Redesigning a minibinder against a bacterial HEPN domain-containing protein

The surface that the binder covers on this bacterial HEPN domain-containing protein is made of two helical stretches and an adjoining loop. It offers leucine, phenylalanine and tyrosine side chains, with charged and polar residues around them. The binder is a 64-residue miniprotein that meets this surface with two helices. Every structure and outcome here reflects how a prediction model sees the interface, and none is a laboratory measurement.

Target sequence: MAKDLKDILKLWKIKAEHDIKAAEKELFSIDPLTDIVCFHAQQAAEKYLKYFLVSKGEVPSKTHNLKELLIKCISFDEEFKQLDYIIFMTEYAVEMRYPDDFYIPTIKEANEAYKAALNVSKFVLSKISI

Starting binder: QEEDEDEDDEGDAEVAERLLAVAKEFAENEPDSPRVKRAIEVLEEMGFRAEKEAFEEFVKKRRQ

On helix 1 of the starting binder, Val15, Leu19, Val22 and Phe26 lie along a strip of the target that includes Leu118, Tyr114 and Phe28, while Glu14 and Arg18 form salt bridges. Helix 2 runs from the target's loop at Ser29 to Pro32 across to its Asn111. Each mutant is built on and compared with the reference, meaning the best design so far, which at first is the starting binder.

A23Q replaces an alanine on binder helix 1 that only grazes target Phe28. The mutant is less likely to bind, by the model. No reliable pose emerges, so the cause is uncertain, though there may be little room for a longer side chain here.

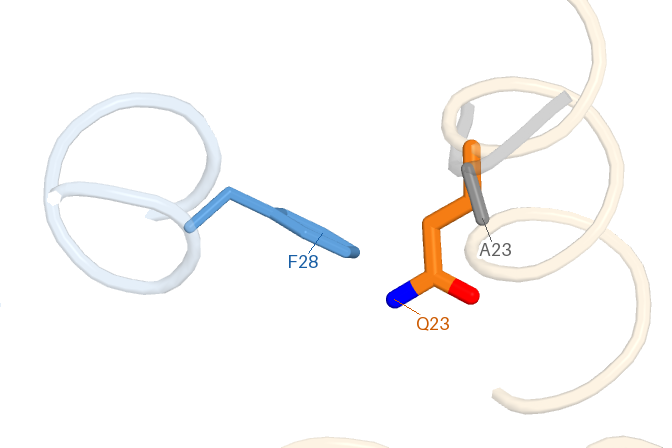
A23Q beside target Phe28, overlaid on the earlier pose, with the old side chain in gray, the new one in orange and target residues in blue. Dashes in these pictures mark polar contacts in a single prediction; the text goes by what most predictions agree on, which may be fewer bonds.

D8N/R18I changes binder Asp8, a loop residue with no lasting target contact, and Arg18, which forms a salt bridge with target Glu24 and rests against Leu118. The model rates binding as far less likely and cannot place the binder with confidence. Loss of the salt bridge is the natural suspect, but the two changes are not separated.

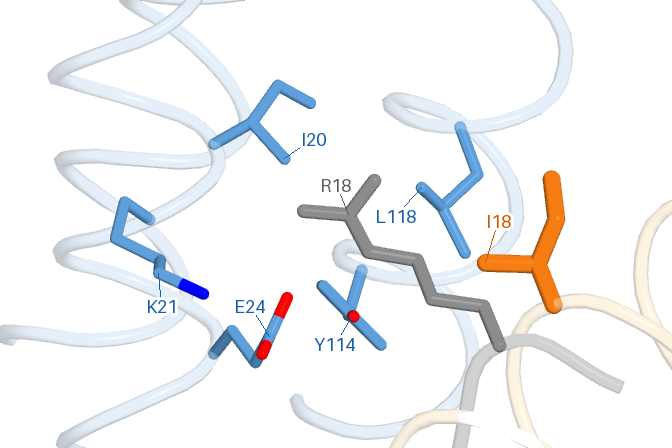
R18I with target Ile20, Lys21, Glu24, Tyr114 and Leu118.

E45S shortens a glutamate on binder helix 2 that just brushes target Ile107 and Asn111. By the model, this mutant is more likely to bind, and it becomes the reference. Ser45 hydrogen-bonds to Asn111 through both side chain and backbone, and binder Arg38 gains contact with target Ile30. A short hydroxyl side chain probably fits against the asparagine amide better than a long, charged one.

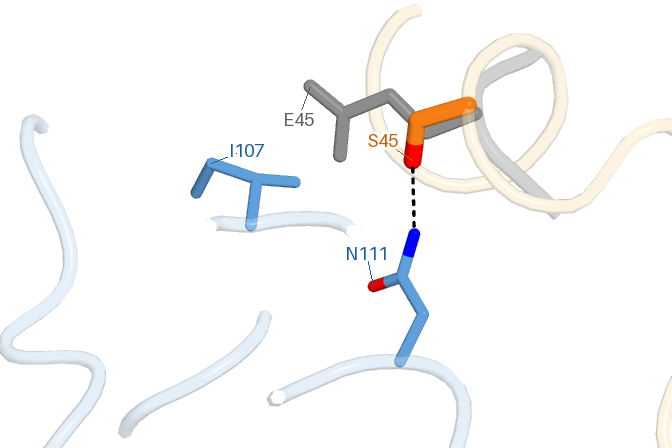
E45S with target Ile107 and Asn111.

G11E adds an acidic side chain to binder helix 1, where Gly11 scarcely reaches target Asn119. The predicted likelihood of binding is about the same, so glycine stays. Glu11 lies against Asn119 and hydrogen-bonds to it, but such a bond at the rim may do little more than replace one with water.

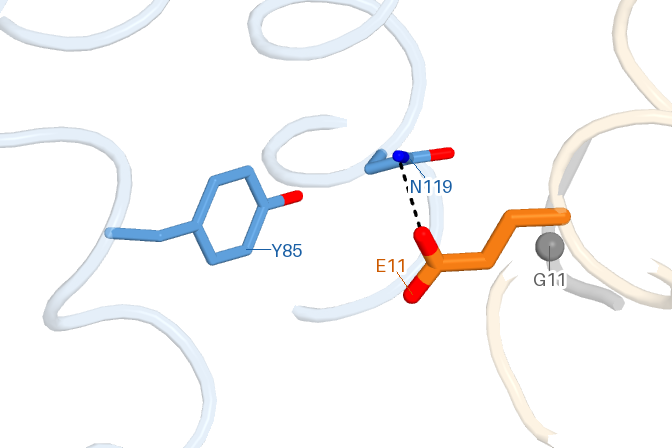
G11E with target Tyr85 and Asn119.

L19F puts a ring in place of binder Leu19, which nestles against target Phe28 and Tyr114. Binding becomes far less likely in the model's view, with no dependable pose. Since both residues are hydrophobic, shape is the probable issue: a rigid ring may not fit where leucine meets the target's aromatics.

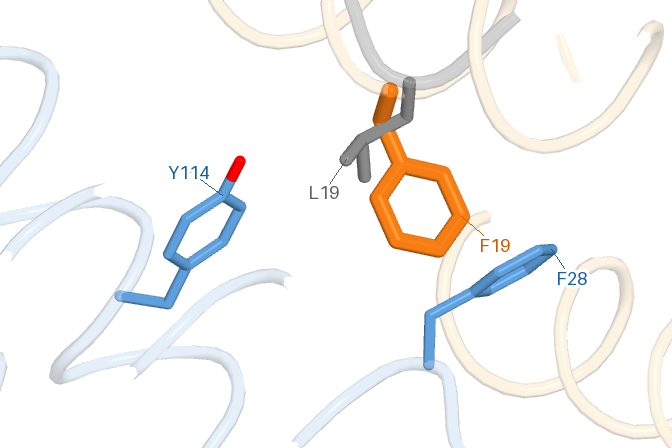
L19F with target Phe28 and Tyr114.

M46A trims binder Met46, on helix 2, which leans on target Asn111 and Lys115. The model finds the mutant much less likely to bind and settles on no clear arrangement. A lone methyl group presumably leaves bare the surface that methionine covers.

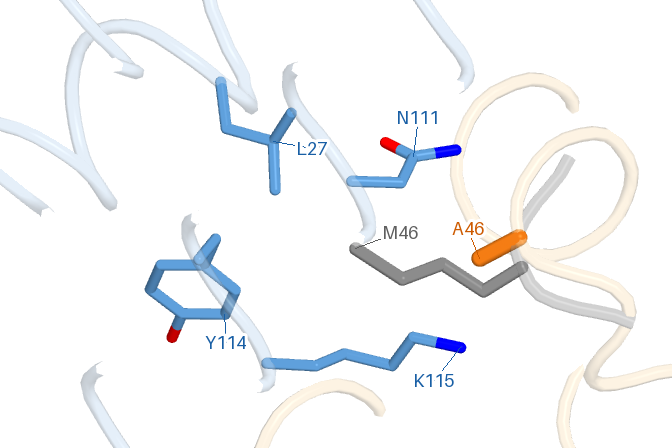
M46A overlaid on the earlier pose, with target Leu27, Asn111, Tyr114 and Lys115.

V15F enlarges binder Val15, which sits on target Lys115 and Leu118. This mutant is far less likely to bind, by the model. Its placement is uncertain, but a bulky ring at so close a contact could prop helix 1 away from the target.

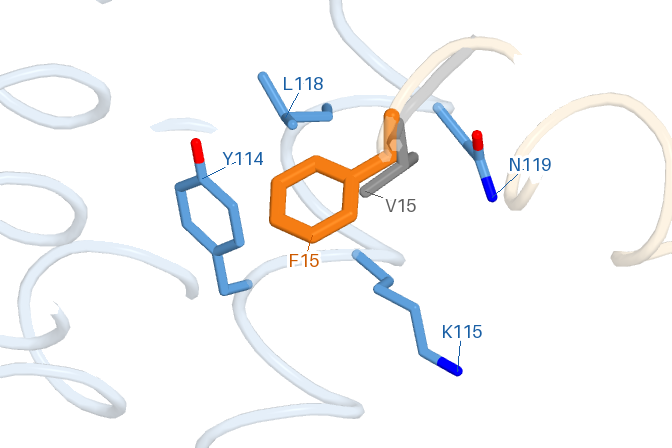
V15F overlaid on the earlier pose, with target Tyr114, Lys115, Leu118 and Asn119.

G11Y/E14Q alters binder Gly11, marginally in touch with target Asn119, and Glu14, which lies against target Lys122 in a salt bridge. The modelled chance of binding drops sharply, and no trustworthy pose remains. The lost charge pair, the added bulk of tyrosine or both could be responsible.

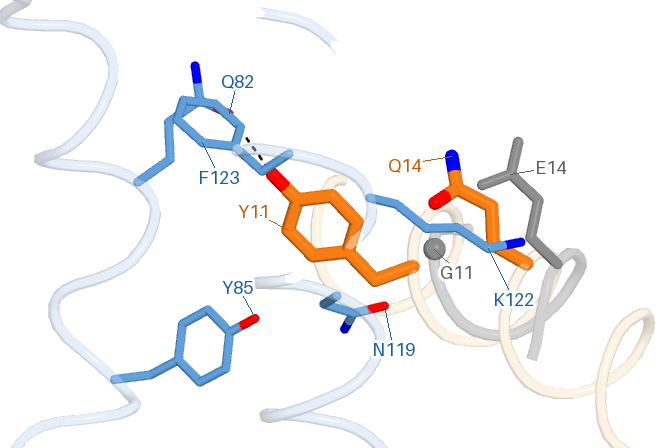
G11Y/E14Q with target Gln82, Tyr85, Asn119, Lys122 and Phe123.

R18Q neutralizes binder Arg18, which in the current reference pairs with target Glu24, hydrogen-bonds to Tyr114 and rests on Leu118, while lying near the like charge of Lys21. By the model, binding is far less likely, and the complex is poorly defined. This single change shows that the arginine matters in its own right. Its reach and its pairing with Glu24 apparently outweigh any repulsion from Lys21.

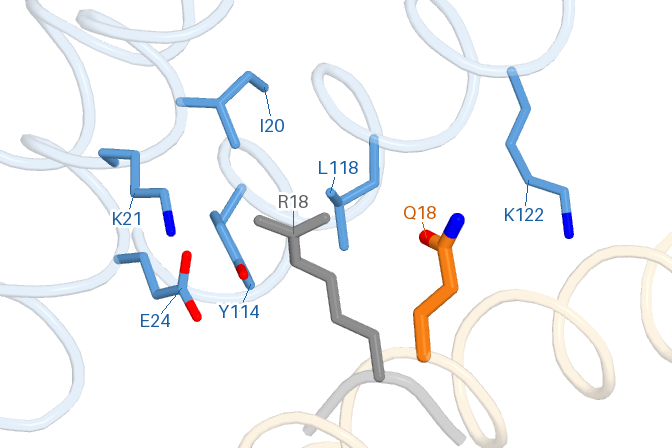
R18Q with target Ile20, Lys21, Glu24, Tyr114, Leu118 and Lys122.

D12E/A23M lengthens two residues on binder helix 1: Asp12, salt-bridged to target Lys115, and Ala23, at the fringe of target Phe28. The pair leaves the binder much less likely to bind, according to the model, and without a credible pose. Crowding at position 23 would agree with A23Q, although a disturbed salt bridge at position 12 cannot be excluded.

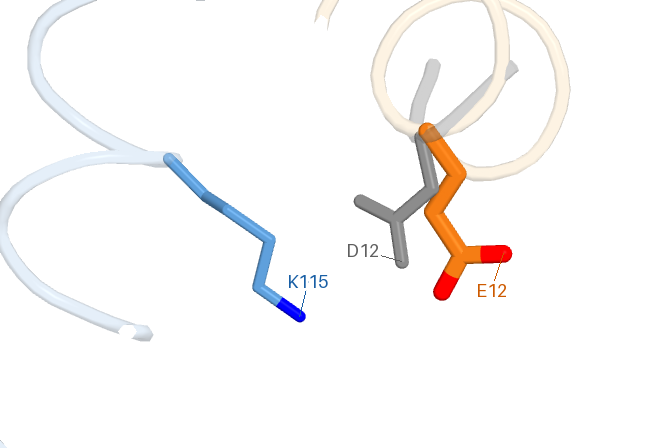
D12E overlaid on the earlier pose, with target Lys115.

R18W/V22P replaces binder Arg18, with its links to target Glu24, Tyr114 and Leu118, and Val22, which touches target Phe28. The model judges this mutant far less likely to bind and gives it no firm position. Either change might suffice, since tryptophan cannot form the salt bridge and proline tends to break a helix.

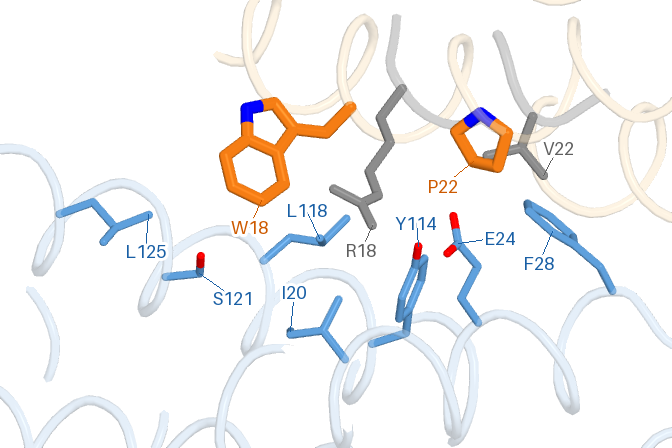
R18W/V22P with target residues including Glu24, Phe28, Tyr114 and Leu118.

V22I adds one carbon to binder Val22, whose contact in the reference is target Phe28. The mutant is more likely to bind, by the model, and takes over as the reference, carrying E45S with it. Ile22 keeps Phe28 and also reaches target Glu24, a contact that valine makes in the starting design. The extra carbon seems to fill the space more completely while preserving the branched shape.

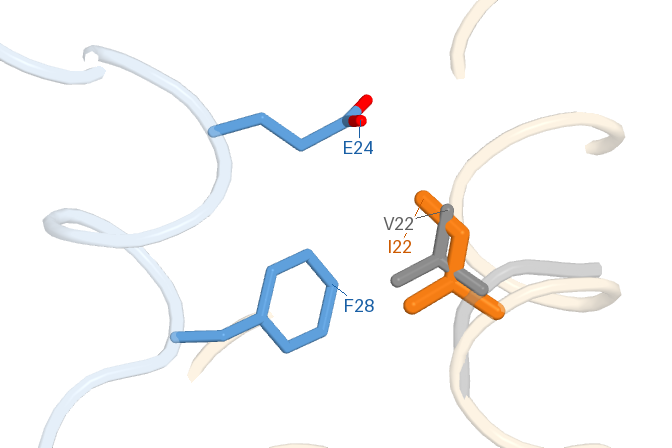
V22I with target Glu24 and Phe28.

R38L changes the arginine on binder helix 2 that hydrogen-bonds to the backbone of target Leu27 and Ser29 and lies along Phe28, Ser29, Ile30 and Pro32. Binding is predicted to be far less likely, with no convincing pose. Leucine's side chain cannot donate hydrogen bonds, so the binder probably loses its hold where the target helix turns into the loop.

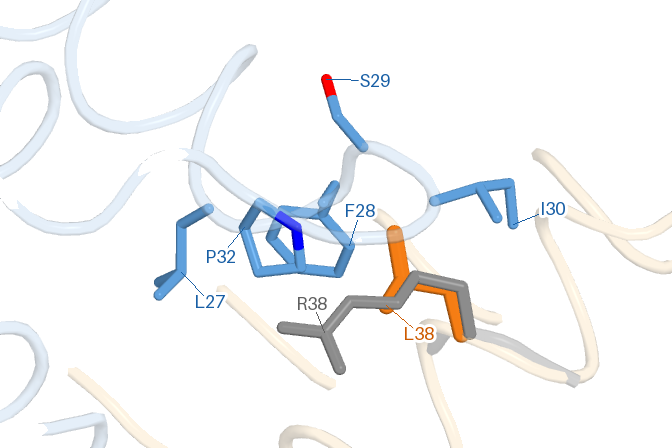
R38L overlaid on the earlier pose, with target Leu27, Phe28, Ser29, Ile30 and Pro32.

S45T/M46Q alters binder Ser45, hydrogen-bonded to target Asn111, and Met46, which now contacts target Asn111, Tyr114 and Lys115. In the model this mutant is much less likely to bind and has no well-defined placement. A polar amide may be a poor substitute for methionine, or threonine's methyl may crowd Asn111, and the result cannot tell these apart.

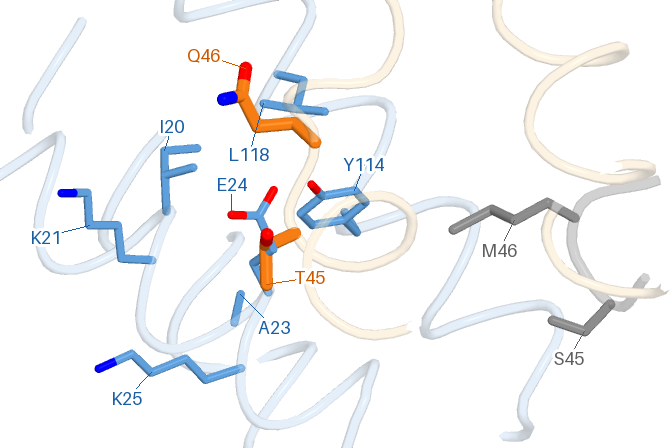
S45T/M46Q overlaid on the earlier pose, with target residues including Lys21, Glu24, Tyr114 and Leu118.

I22M exchanges binder Ile22, set against target Glu24 and Phe28, for an unbranched side chain. The model considers binding less likely, and isoleucine is kept. Met22 touches the same residues, so the contacts do not explain the difference. Methionine's greater flexibility is one possible cost.

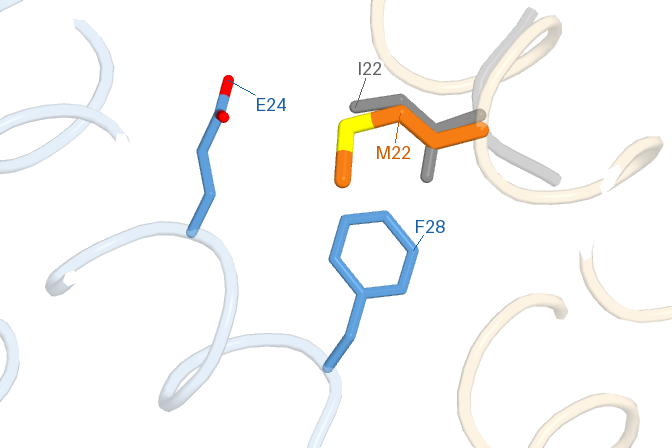
I22M with target Glu24 and Phe28.

D9S/M46F combines a change at binder Asp9, a loop residue without a stable target contact, with one at Met46, which covers target Asn111, Tyr114 and Lys115. This mutant is more likely to bind, by the model, and both changes enter the reference. Phe46 retains methionine's partners and extends to target Leu27, while Ser9 makes no persistent contact. Fuller hydrophobic packing is the likelier explanation, though neither change is tested alone.

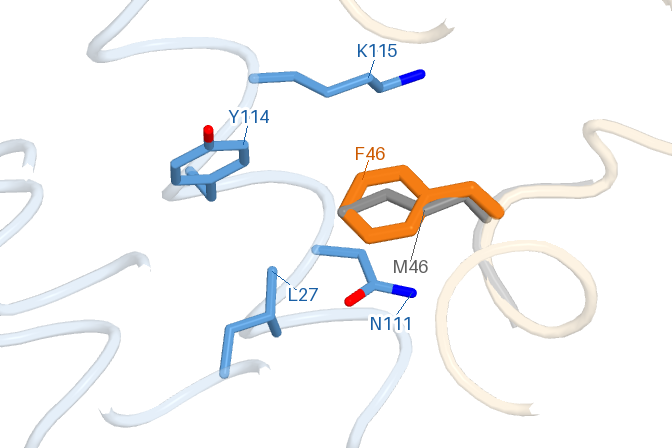
M46F with target Leu27, Asn111, Tyr114 and Lys115.

F46N puts a small amide in place of the binder ring that spans target Leu27, Asn111, Tyr114 and Lys115. The computed likelihood of binding falls steeply. Asn46 touches Asn111 and hydrogen-bonds to it but loses the other partners, which suggests that a polar bond cannot make up for the lost nonpolar coverage.

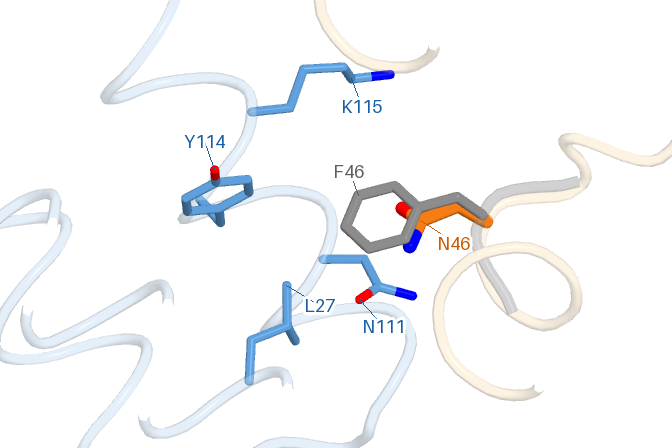
F46N with target Leu27, Asn111, Tyr114 and Lys115.

G11E is tried on the current reference, where binder Gly11 has no consistent contact with the target. The model sees the mutant as about equally likely to bind, and the change is not adopted. Glu11 finds no steady partner this time, in keeping with a position at the edge of the interface.

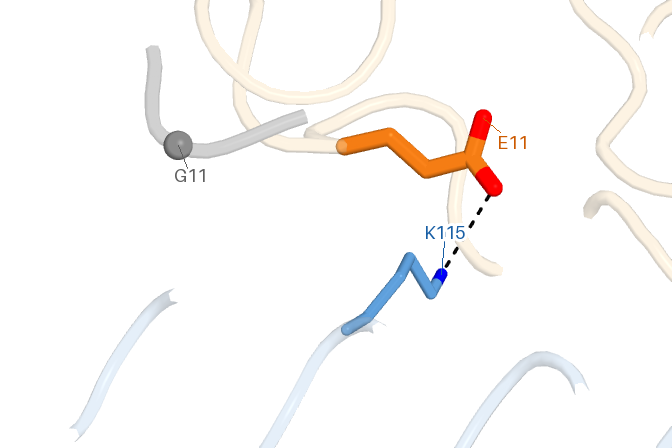
G11E with target Lys115, the earlier binder overlaid on the new pose.

The best design overall is D9S/V22I/E45S/M46F. By the model it is far more likely to bind than the starting binder, and its interface is predicted with confidence.

Final binder: QEEDEDEDSEGDAEVAERLLAIAKEFAENEPDSPRVKRAIEVLESFGFRAEKEAFEEFVKKRRQ

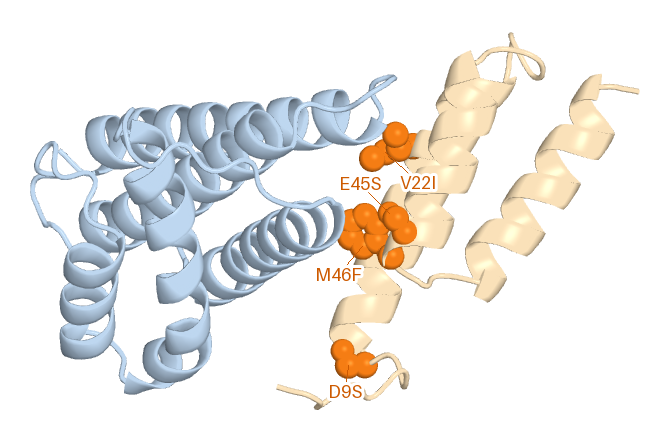
The final complex, with the target in pale blue, the binder in pale orange and the side chains that differ from the start as orange spheres.

The predictions favor a binder that covers target Leu27, Phe28, Tyr114 and Leu118 with closely fitted hydrophobic side chains. On the binder, that means valine at 15, leucine at 19, isoleucine at 22 and a large nonpolar residue at 46, where the best design has phenylalanine. Binder Phe26, Ala39 and Val42 complete the packing around target Phe28, though no mutant tests them.

Around that core, the predictions favor specific polar partners: binder Arg18 for target Glu24 and Tyr114, Arg38 for the target backbone at Leu27 and Ser29, and Ser45 for target Asn111. Binder Asp12 and Glu14 pair with target Lys115 and Lys122 and seem worth keeping, although each is changed only alongside another residue. Glutamate at binder position 11 brings no clear gain. The changes to avoid are replacing either arginine, placing phenylalanine at 15 or 19, lengthening Ala23, using methionine or probably proline at 22, and making position 46 small or polar.